Q: The target is Immunity protein 26: MAKIIKYKIGDLFIVPLVDNLKGVGRVLNKNEDTILIELYKMKPITNILEFDYESVSNEKPIVIHWCYDDGIKKGIWEVFDNKPVLEEIEMPYFWYDDSGYKKYFISKGEWSSYRIKEDSIEIAKEDTNKYEPYGIGNEISERNRYIRRLCEKGLIN

The starting nanobody, numbered sequentially along its chain, is: QVQLQESGGGLVQAGGSLRLSCAASGSILDLDYMGWYRQAPGKQRELVAVIRRTSTKYADSVKGRFTISRDNAKNTVYLQMDSLRPEDTAVYYCNALGSGDNPKEYWGQGTQVTVSS

This is the structural model for those sequences.
Amino acid sequence: MAKIIKYKIGDLFIVPLVDNLKGVGRVLNKNEDTILIELYKMKPITNILEFDYESVSNEKPIVIHWCYDDGIKKGIWEVFDNKPVLEEIEMPYFWYDDSGYKKYFISKGEWSSYRIKEDSIEIAKEDTNKYEPYGIGNEISERNRYIRRLCEKGLIN
Amino acid sequence: QVQLQESGGGLVQAGGSLRLSCAASGSILDLDYMGWYRQAPGKQRELVAVIRRTSTKYADSVKGRFTISRDNAKNTVYLQMDSLRPEDTAVYYCNALGSGDNPKEYWGQGTQVTVSS
């Protein structure tokens, strides 16, 4: 019998990384089966009791991204606490390319309904590495993204 | 490497119905959005409808008349267009967005819908 785990906005969850190392994320918002998450900039830990919310949450999160909630529902991302989201969330831009025009763009979330130029800002291809991708992630792609960003910051190998 | 193929366009009288289909094919099919845009002569391309896993969005001008649906097993998106009006005349384009770390937007070649009075 598959267990479906419930969650709510503000829930803190464990992200398994590599070699029994763990990171931590927080649910910032929810839209049906997708969640806006933040993943904390931190040195990964082996025991969740090492997690110090106050010291970690004072830094800018290393990832803010939309993903499907399957990681939590399937118990892959274990919820262990809740810190209510009382602050306004400063949404980042997300990048995408348009294969028809071979151009690159950024947008702040919900995809423009009919006028790419009104909702999107064109950028150079090499600038896409400054932004997370527009598409909706999942527990696998978000873990891989988290690992890459932590590695870029020298917080893991 | 994803290709989108539209079908179901044509000529129809006002008040009539059409059903558009768009099948996605390719070597790796992991698509987040699928949907429909349209472009009438001399006008800008506009969103008609888009569908994710469970959520949909419609342009105000088509709400209540058009219904988008998706068959994930066939990687096909449908647009049921009812109560058609002459102003719905346009080329309708299928659109999809890849998921994961490399979001790529795909477009079909379009199918003409013409609504006569």

A: Every structure and outcome here is a computed prediction, and none comes from measurement.

Q: Does the binder swap Tyr33Phe compromise recognition of the target?

A: No, predicted recognition is about the same, so the starting design remains the running best. Without its hydroxyl, this CDR1 ring rests against target Tyr114 instead of Trp111, apparently an even trade of aromatic partners.

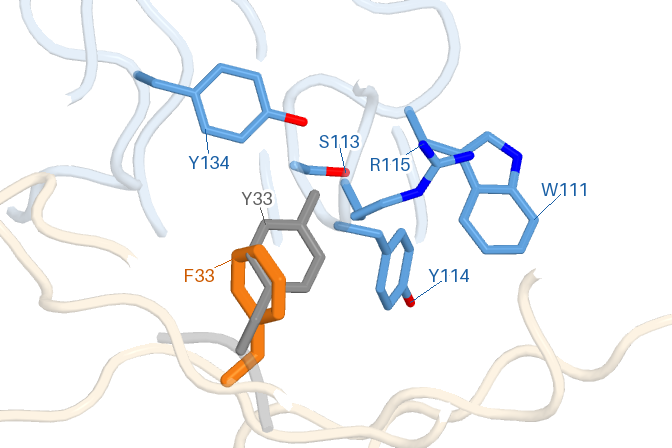
Tyr33Phe near target Trp111 and Tyr114, with the old side chain gray, the new one orange and target residues blue. Throughout, dashed lines are the polar contacts of just the one model drawn; the description keeps to bonds found in a majority of the models.

Q: Relative to the running best, would Tyr33Leu/Arg53Gly/Glu105Phe raise or lower binding?

A: Neither; predicted binding is about level. In CDR2, Gly53 gives up arginine's salt bridges to target Asp33 and Asp70. Binder Leu33 still meets target Trp111, while Phe105 in CDR3 adds packing against target Tyr96 and removes a negative charge beside Asp98. Gains and losses may cancel.

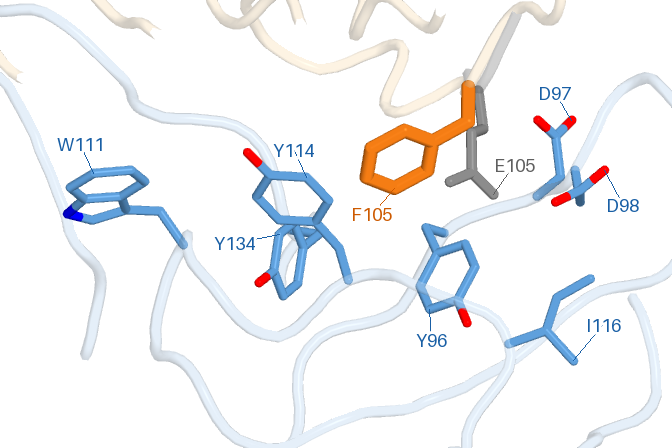
Glu105Phe near target Tyr96 and Asp98.

Q: If Ser99Asp/Glu105Gly/Tyr106Ser were built, would it beat the running best?

A: Probably not; it is predicted to fall short, with no reliable placement on the target. Binder Glu105 pairs its backbone with target Asp97 and Ser99. A flexible glycine might loosen that pairing, though the other CDR3 swaps could also contribute.

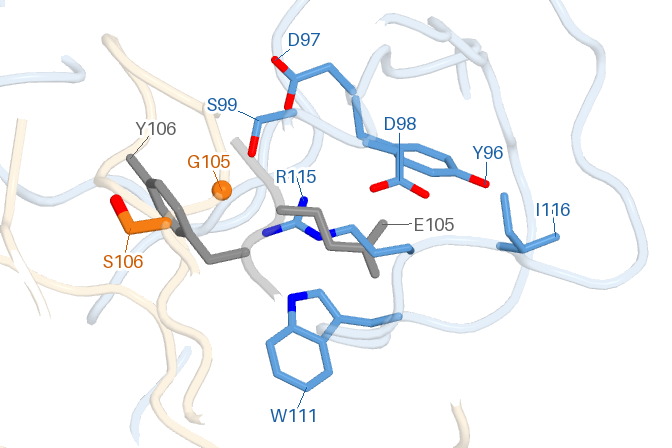
Glu105Gly/Tyr106Ser near target Asp97, Asp98 and Ser99.

Q: Does Thr54Tyr compromise recognition?

A: Yes, predicted recognition suffers. Thr54 in CDR2 hydrogen-bonds to target Glu32, and a bulky ring may not fit where that small side chain sits. The candidate's pose is too uncertain to confirm this.

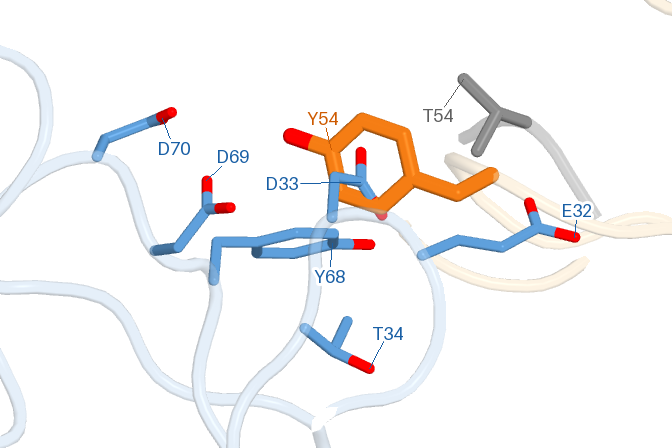
Thr54Tyr laid onto the earlier pose, near target Glu32 and Asp33.

Q: Would Ser99Ile/Asp101Pro/Pro103Leu be expected to raise or lower binding?

A: Lower it, most likely. These CDR3 swaps remove Asp101, which salt-bridges to target Arg145 and Arg148, and Pro103, which nestles against target Trp95, Tyr96 and Pro133. Relocating a proline may also reshape the loop, but no dependable pose emerges.

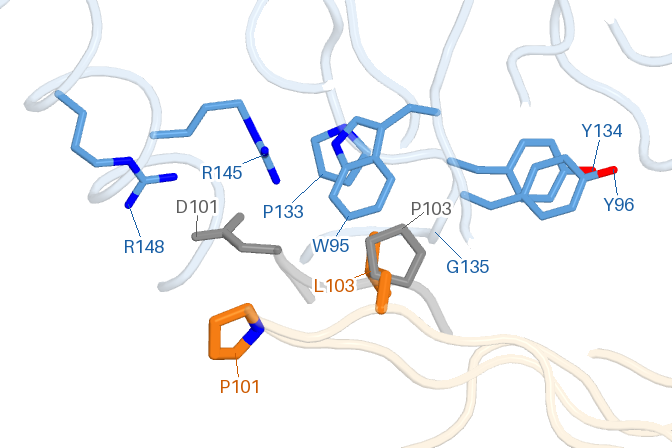
Asp101Pro/Pro103Leu laid onto the earlier pose, near target Trp95, Pro133 and Arg145.

Q: Assuming Gly100Asp were built, would it beat the running best?

A: Yes, it is predicted to bind better and becomes the running best. The CDR3 glycine only grazes target Pro133 and Ile136. Aspartate fits against both, plus target His65, Gly135 and Gly137, hydrogen-bonds to Ser141 and salt-bridges to Arg145. Filling this site apparently outweighs the like charge of nearby target Glu142 and the loss of binder Asp101's salt bridges.

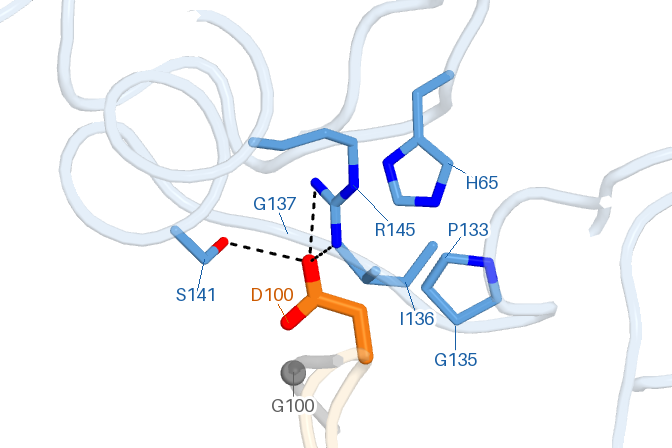
Gly100Asp among target His65, Ile136, Ser141 and Arg145.

Q: Does Ser55Asp/Lys57Leu/Leu97Ser compromise recognition?

A: Yes, predicted recognition falls sharply, and the pose becomes uncertain. Ser55 in CDR2 hydrogen-bonds to target Glu32, so aspartate there could be repelled. That effect cannot be separated from losing binder Lys57's charge or Leu97's light touch on target Tyr134.

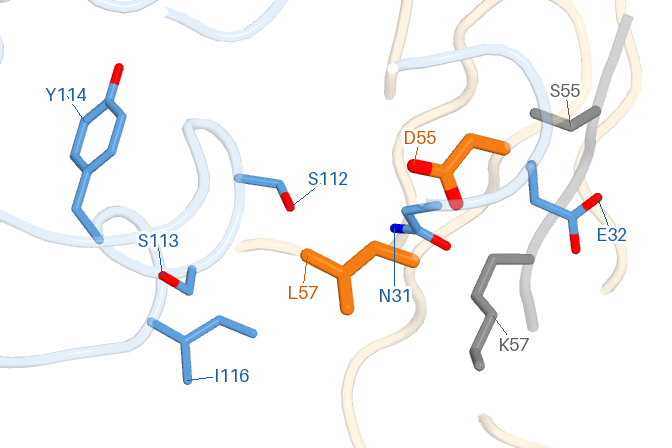
Ser55Asp/Lys57Leu near target Asn31, Glu32 and Tyr114.

Q: Would Lys57His/Lys104Tyr/Glu105Ser raise or lower binding?

A: Lower it, by prediction. Binder His57 gains contact with target Tyr114, and binder Tyr104 lies against target Asp97 as lysine does. Binder Ser105 keeps the backbone pairing but loses a salt bridge to target Lys117. Removing two lysines near an acidic surface may also cost something.

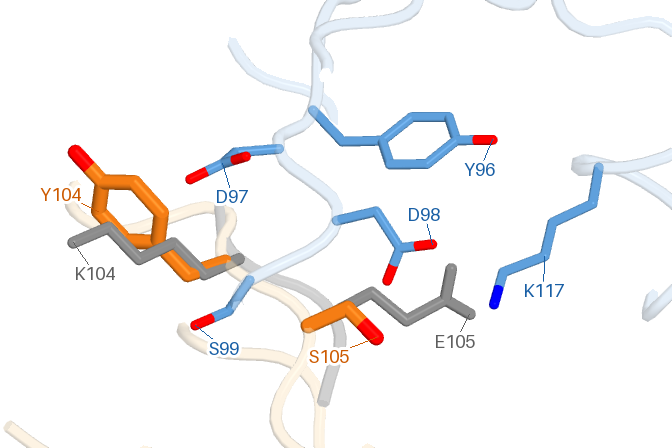
Lys104Tyr/Glu105Ser near target Asp97 and Lys117.

Q: If built, would Asp30Ser/Ser55Ile/Glu105Ile beat the running best?

A: Most likely, yes; predicted binding improves, and all three swaps carry forward. Binder Ile55 trades a hydrogen bond for packing against target Glu32 and Asp33. Binder Ile105 loses the bridge to target Lys117 but keeps the backbone pairing and leans on target Tyr96, a plausible partner for a nonpolar side chain. Position 30 in CDR1 makes no lasting contact either way. Shedding two negative charges may help, but no swap earns the credit alone.

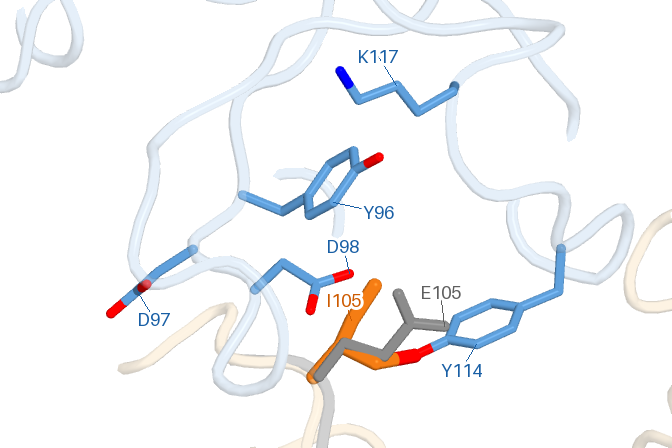
Glu105Ile near target Tyr96, Asp98 and Lys117.

Q: Does Arg52Ile/Arg53Glu/Ile105Met compromise recognition?

A: Yes, the predicted loss is large, and the binder shifts. Both CDR2 arginines lose their salt bridges to target Asp33, and the bridge from binder Arg53 to target Asp70 goes too. Glutamate probably adds repulsion there. Binder Ile52 finds target Trp111 and binder Met105 reaches target Ile116 and Lys117, evidently without compensating.

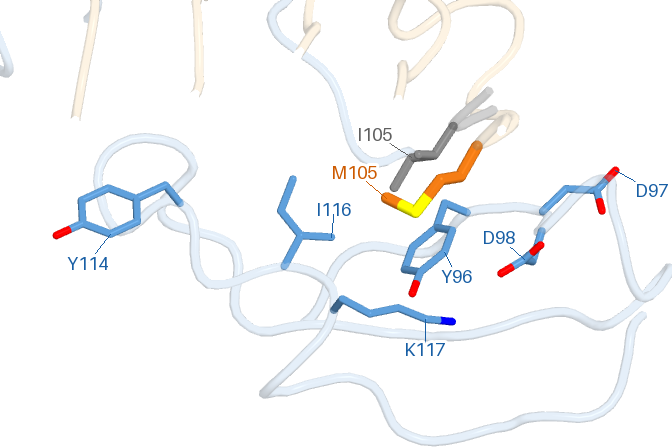
Ile105Met near target Tyr96, Ile116 and Lys117.

Q: Would Tyr33His/Arg53Thr/Ile55Val be expected to raise or lower binding?

A: Lower it, most likely. Binder His33 adds contacts with target Tyr68 and Ile136, but CDR2 loses reach: Thr53 holds on to nothing, and Val55 only brushes target Asp33. A looser grip on the acidic patch is a plausible cause.

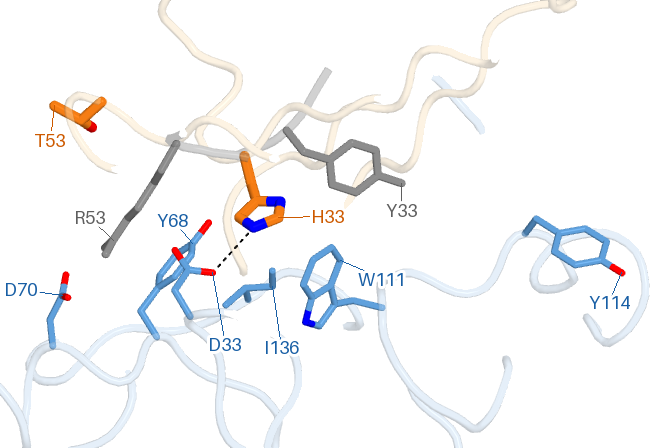
Tyr33His/Arg53Thr near target Asp33, Tyr68, Asp70 and Trp111.

Q: Assuming Asp32Val/Arg53Tyr/Ile105Arg were built, would it beat the running best?

A: Probably not; it is predicted to fall short. Val32 in CDR1 cannot keep aspartate's hydrogen bond to target Tyr68, and binder Tyr53 forfeits the salt bridges. Binder Arg105 extends to target Ile116 and hydrogen-bonds to Tyr134, but the losses seem to weigh more.

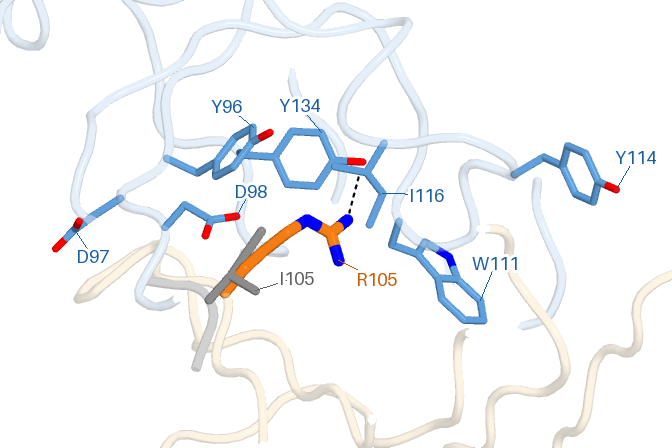
Ile105Arg near target Tyr96, Ile116 and Tyr134.

Q: Does Asp32Gln/Asn95Asp/Pro103Leu compromise recognition?

A: Yes, modelled recognition is far worse, and the pose moves. Binder Leu103 leaves target Trp95 and Tyr96 for Ile136 and Gly137, losing the backbone bond to Asp97, which suggests that proline holds CDR3 in register. However, binder Gln32 also loses the hydrogen bond to target Tyr68, and binder Asp95 adds a charge with no target partner.

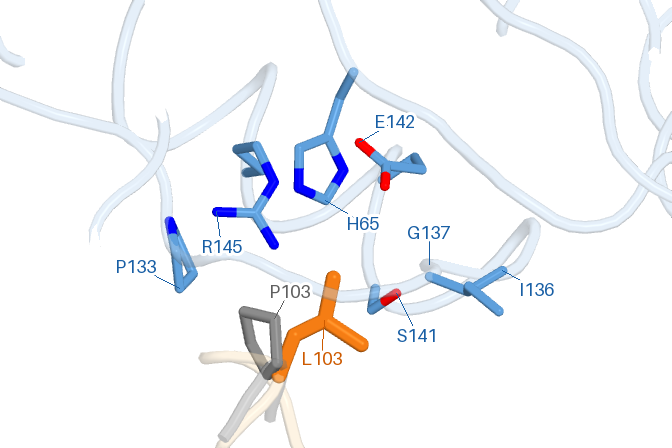
Pro103Leu near target Pro133, Ile136 and Gly137, with the old binder laid onto the new pose.

Q: Would Tyr33Ser/Ser99Gly/Asn102Tyr raise or lower binding?

A: Raise it, by prediction, and this candidate becomes the running best. In CDR3, Asn102 has no stable partner, whereas Tyr102 lies against target Trp95 and hydrogen-bonds to Asp97. Binder Ser33 largely lets go of target Trp111, while binder Arg52 gains a hydrogen bond to target Tyr68. Binder Gly99 makes no lasting contact but might let the loop settle. Which swap matters most is unresolved.

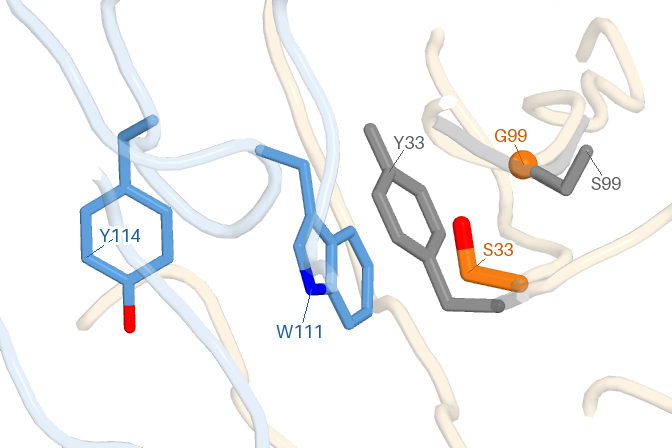
Tyr33Ser/Ser99Gly with target Trp111 and Tyr114.

Q: If Lys104Asn were built, would it beat the running best?

A: Probably not; predicted binding drops. Lys104 in CDR3 lies along target Asp97 and Ser99, while asparagine hardly reaches the surface. Binder Arg52 and Trp107 lose contacts too. Lysine's length and positive charge probably suit this acidic stretch.

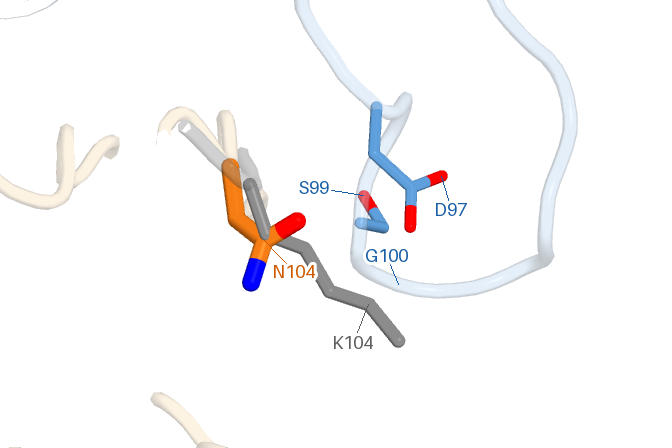
Lys104Asn near target Asp97, Ser99 and Gly100.

Q: Does Arg53Lys/Lys57Gln/Tyr58Met compromise recognition?

A: Yes, it is predicted to. Binder Lys53 bridges only to target Asp70, whereas arginine's broader charged group also engages Asp33. Binder Gln57 exchanges bonds with target Asn31 and Glu110 for one with Ser112, and binder Met58 merely skims target Tyr114. Weaker charge pairing across CDR2 may explain the decline.

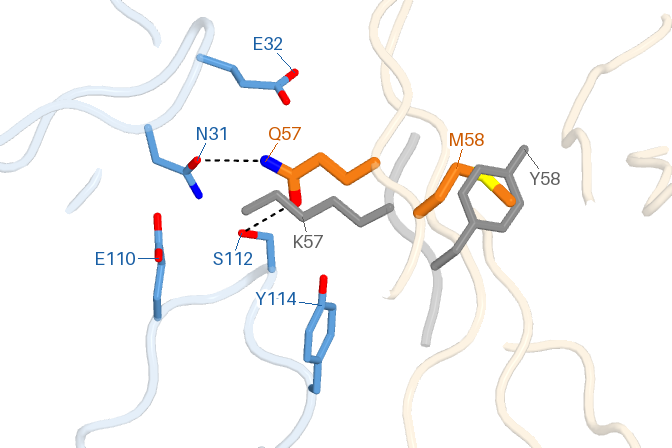
Lys57Gln/Tyr58Met near target Asn31, Glu110, Ser112 and Tyr114.

Q: Would Asp32Ile/Tyr102Ile/Tyr106Ser be expected to raise or lower binding?

A: Lower it, most likely. Binder Ile32 meets target Gly135 and Ile136 but abandons the hydrogen bond to Tyr68. Binder Ile102 loses touch with target Trp95 and Asp97, and binder position 106 stays marginal. Either loss could contribute.

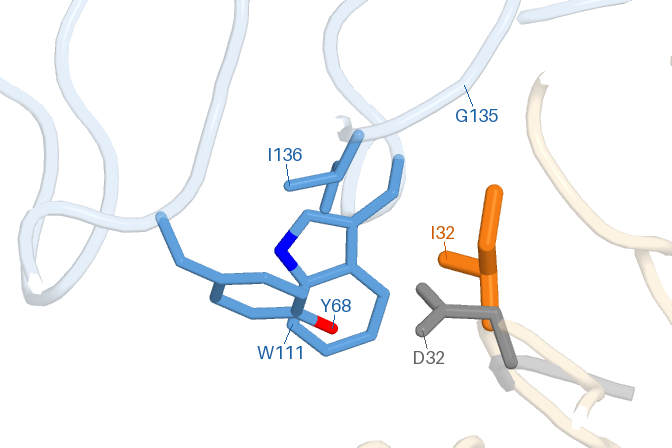
Asp32Ile near target Tyr68, Gly135 and Ile136.

Q: Assuming Tyr102Phe were built, would it beat the running best?

A: Probably not; they are predicted to be about even, so tyrosine stays. Phenylalanine loses both the hydrogen bond to target Asp97 and the packing against Trp95. The contacts do not explain the tie, which cautions against crediting binder Tyr102 alone for the earlier gain.

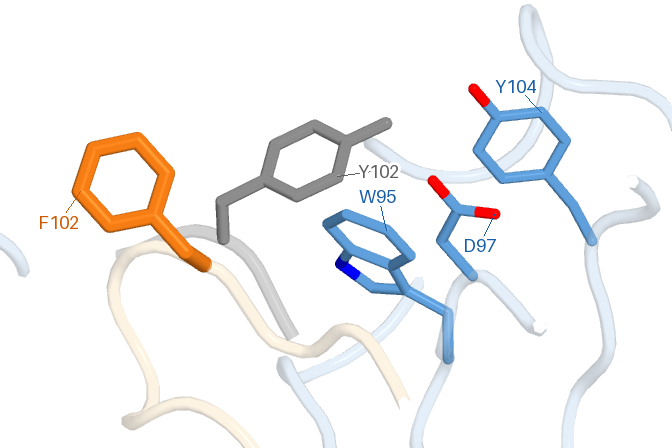
Tyr102Phe near target Trp95, Asp97 and Tyr104.

Q: Which design is best overall?

A: The one carrying Asp30Ser/Tyr33Ser/Ser55Ile/Ser99Gly/Gly100Asp/Asn102Tyr/Glu105Ile. It is predicted to bind far better than the start, with moderate confidence in the modelled interface. Its sequence is: QVQLQESGGGLVQAGGSLRLSCAASGSILSLDSMGWYRQAPGKQRELVAVIRRTITKYADSVKGRFTISRDNAKNTVYLQMDSLRPEDTAVYYCNALGGDDYPKIYWGQGTQVTVSS

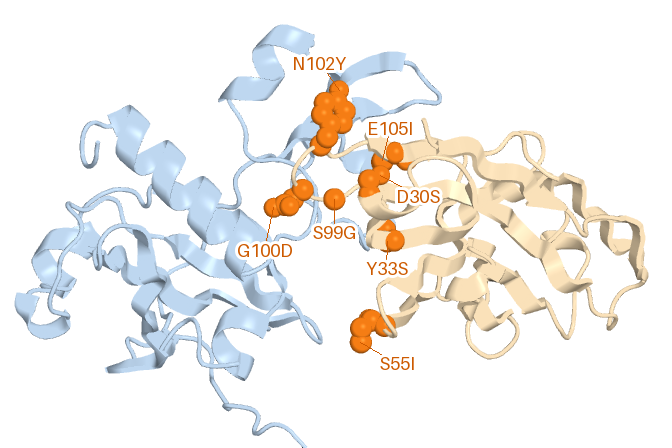
The whole final complex, with the target pale blue, the binder pale orange and side chains that differ from the start as orange spheres.

Q: What does this target want from a binder?

A: In CDR3, the predictions favor Asp100 reaching target Ser141 and Arg145, the only gain traced to a single swap. They also favor a rigid Pro103, a long, positive Lys104 and a nonpolar residue such as Ile105, in a binder segment whose backbone pairs with target Asp97 and Ser99. Binder position 102 accepts tyrosine or phenylalanine.

In CDR2, they favor Arg52, Arg53 and Lys57 facing target Asp33, Asp70 and Glu110, with binder Ile55 against target Glu32. In CDR1, they favor Asp32 hydrogen-bonding to target Tyr68, while binder position 33 is more permissive. These preferences rest mostly on combined swaps, and one candidate loses Arg53 without a net predicted cost.

The predictions argue against acidic residues at binder positions 53 and 55, a bulky ring at 54, and swaps likely to disturb CDR3's backbone pairing.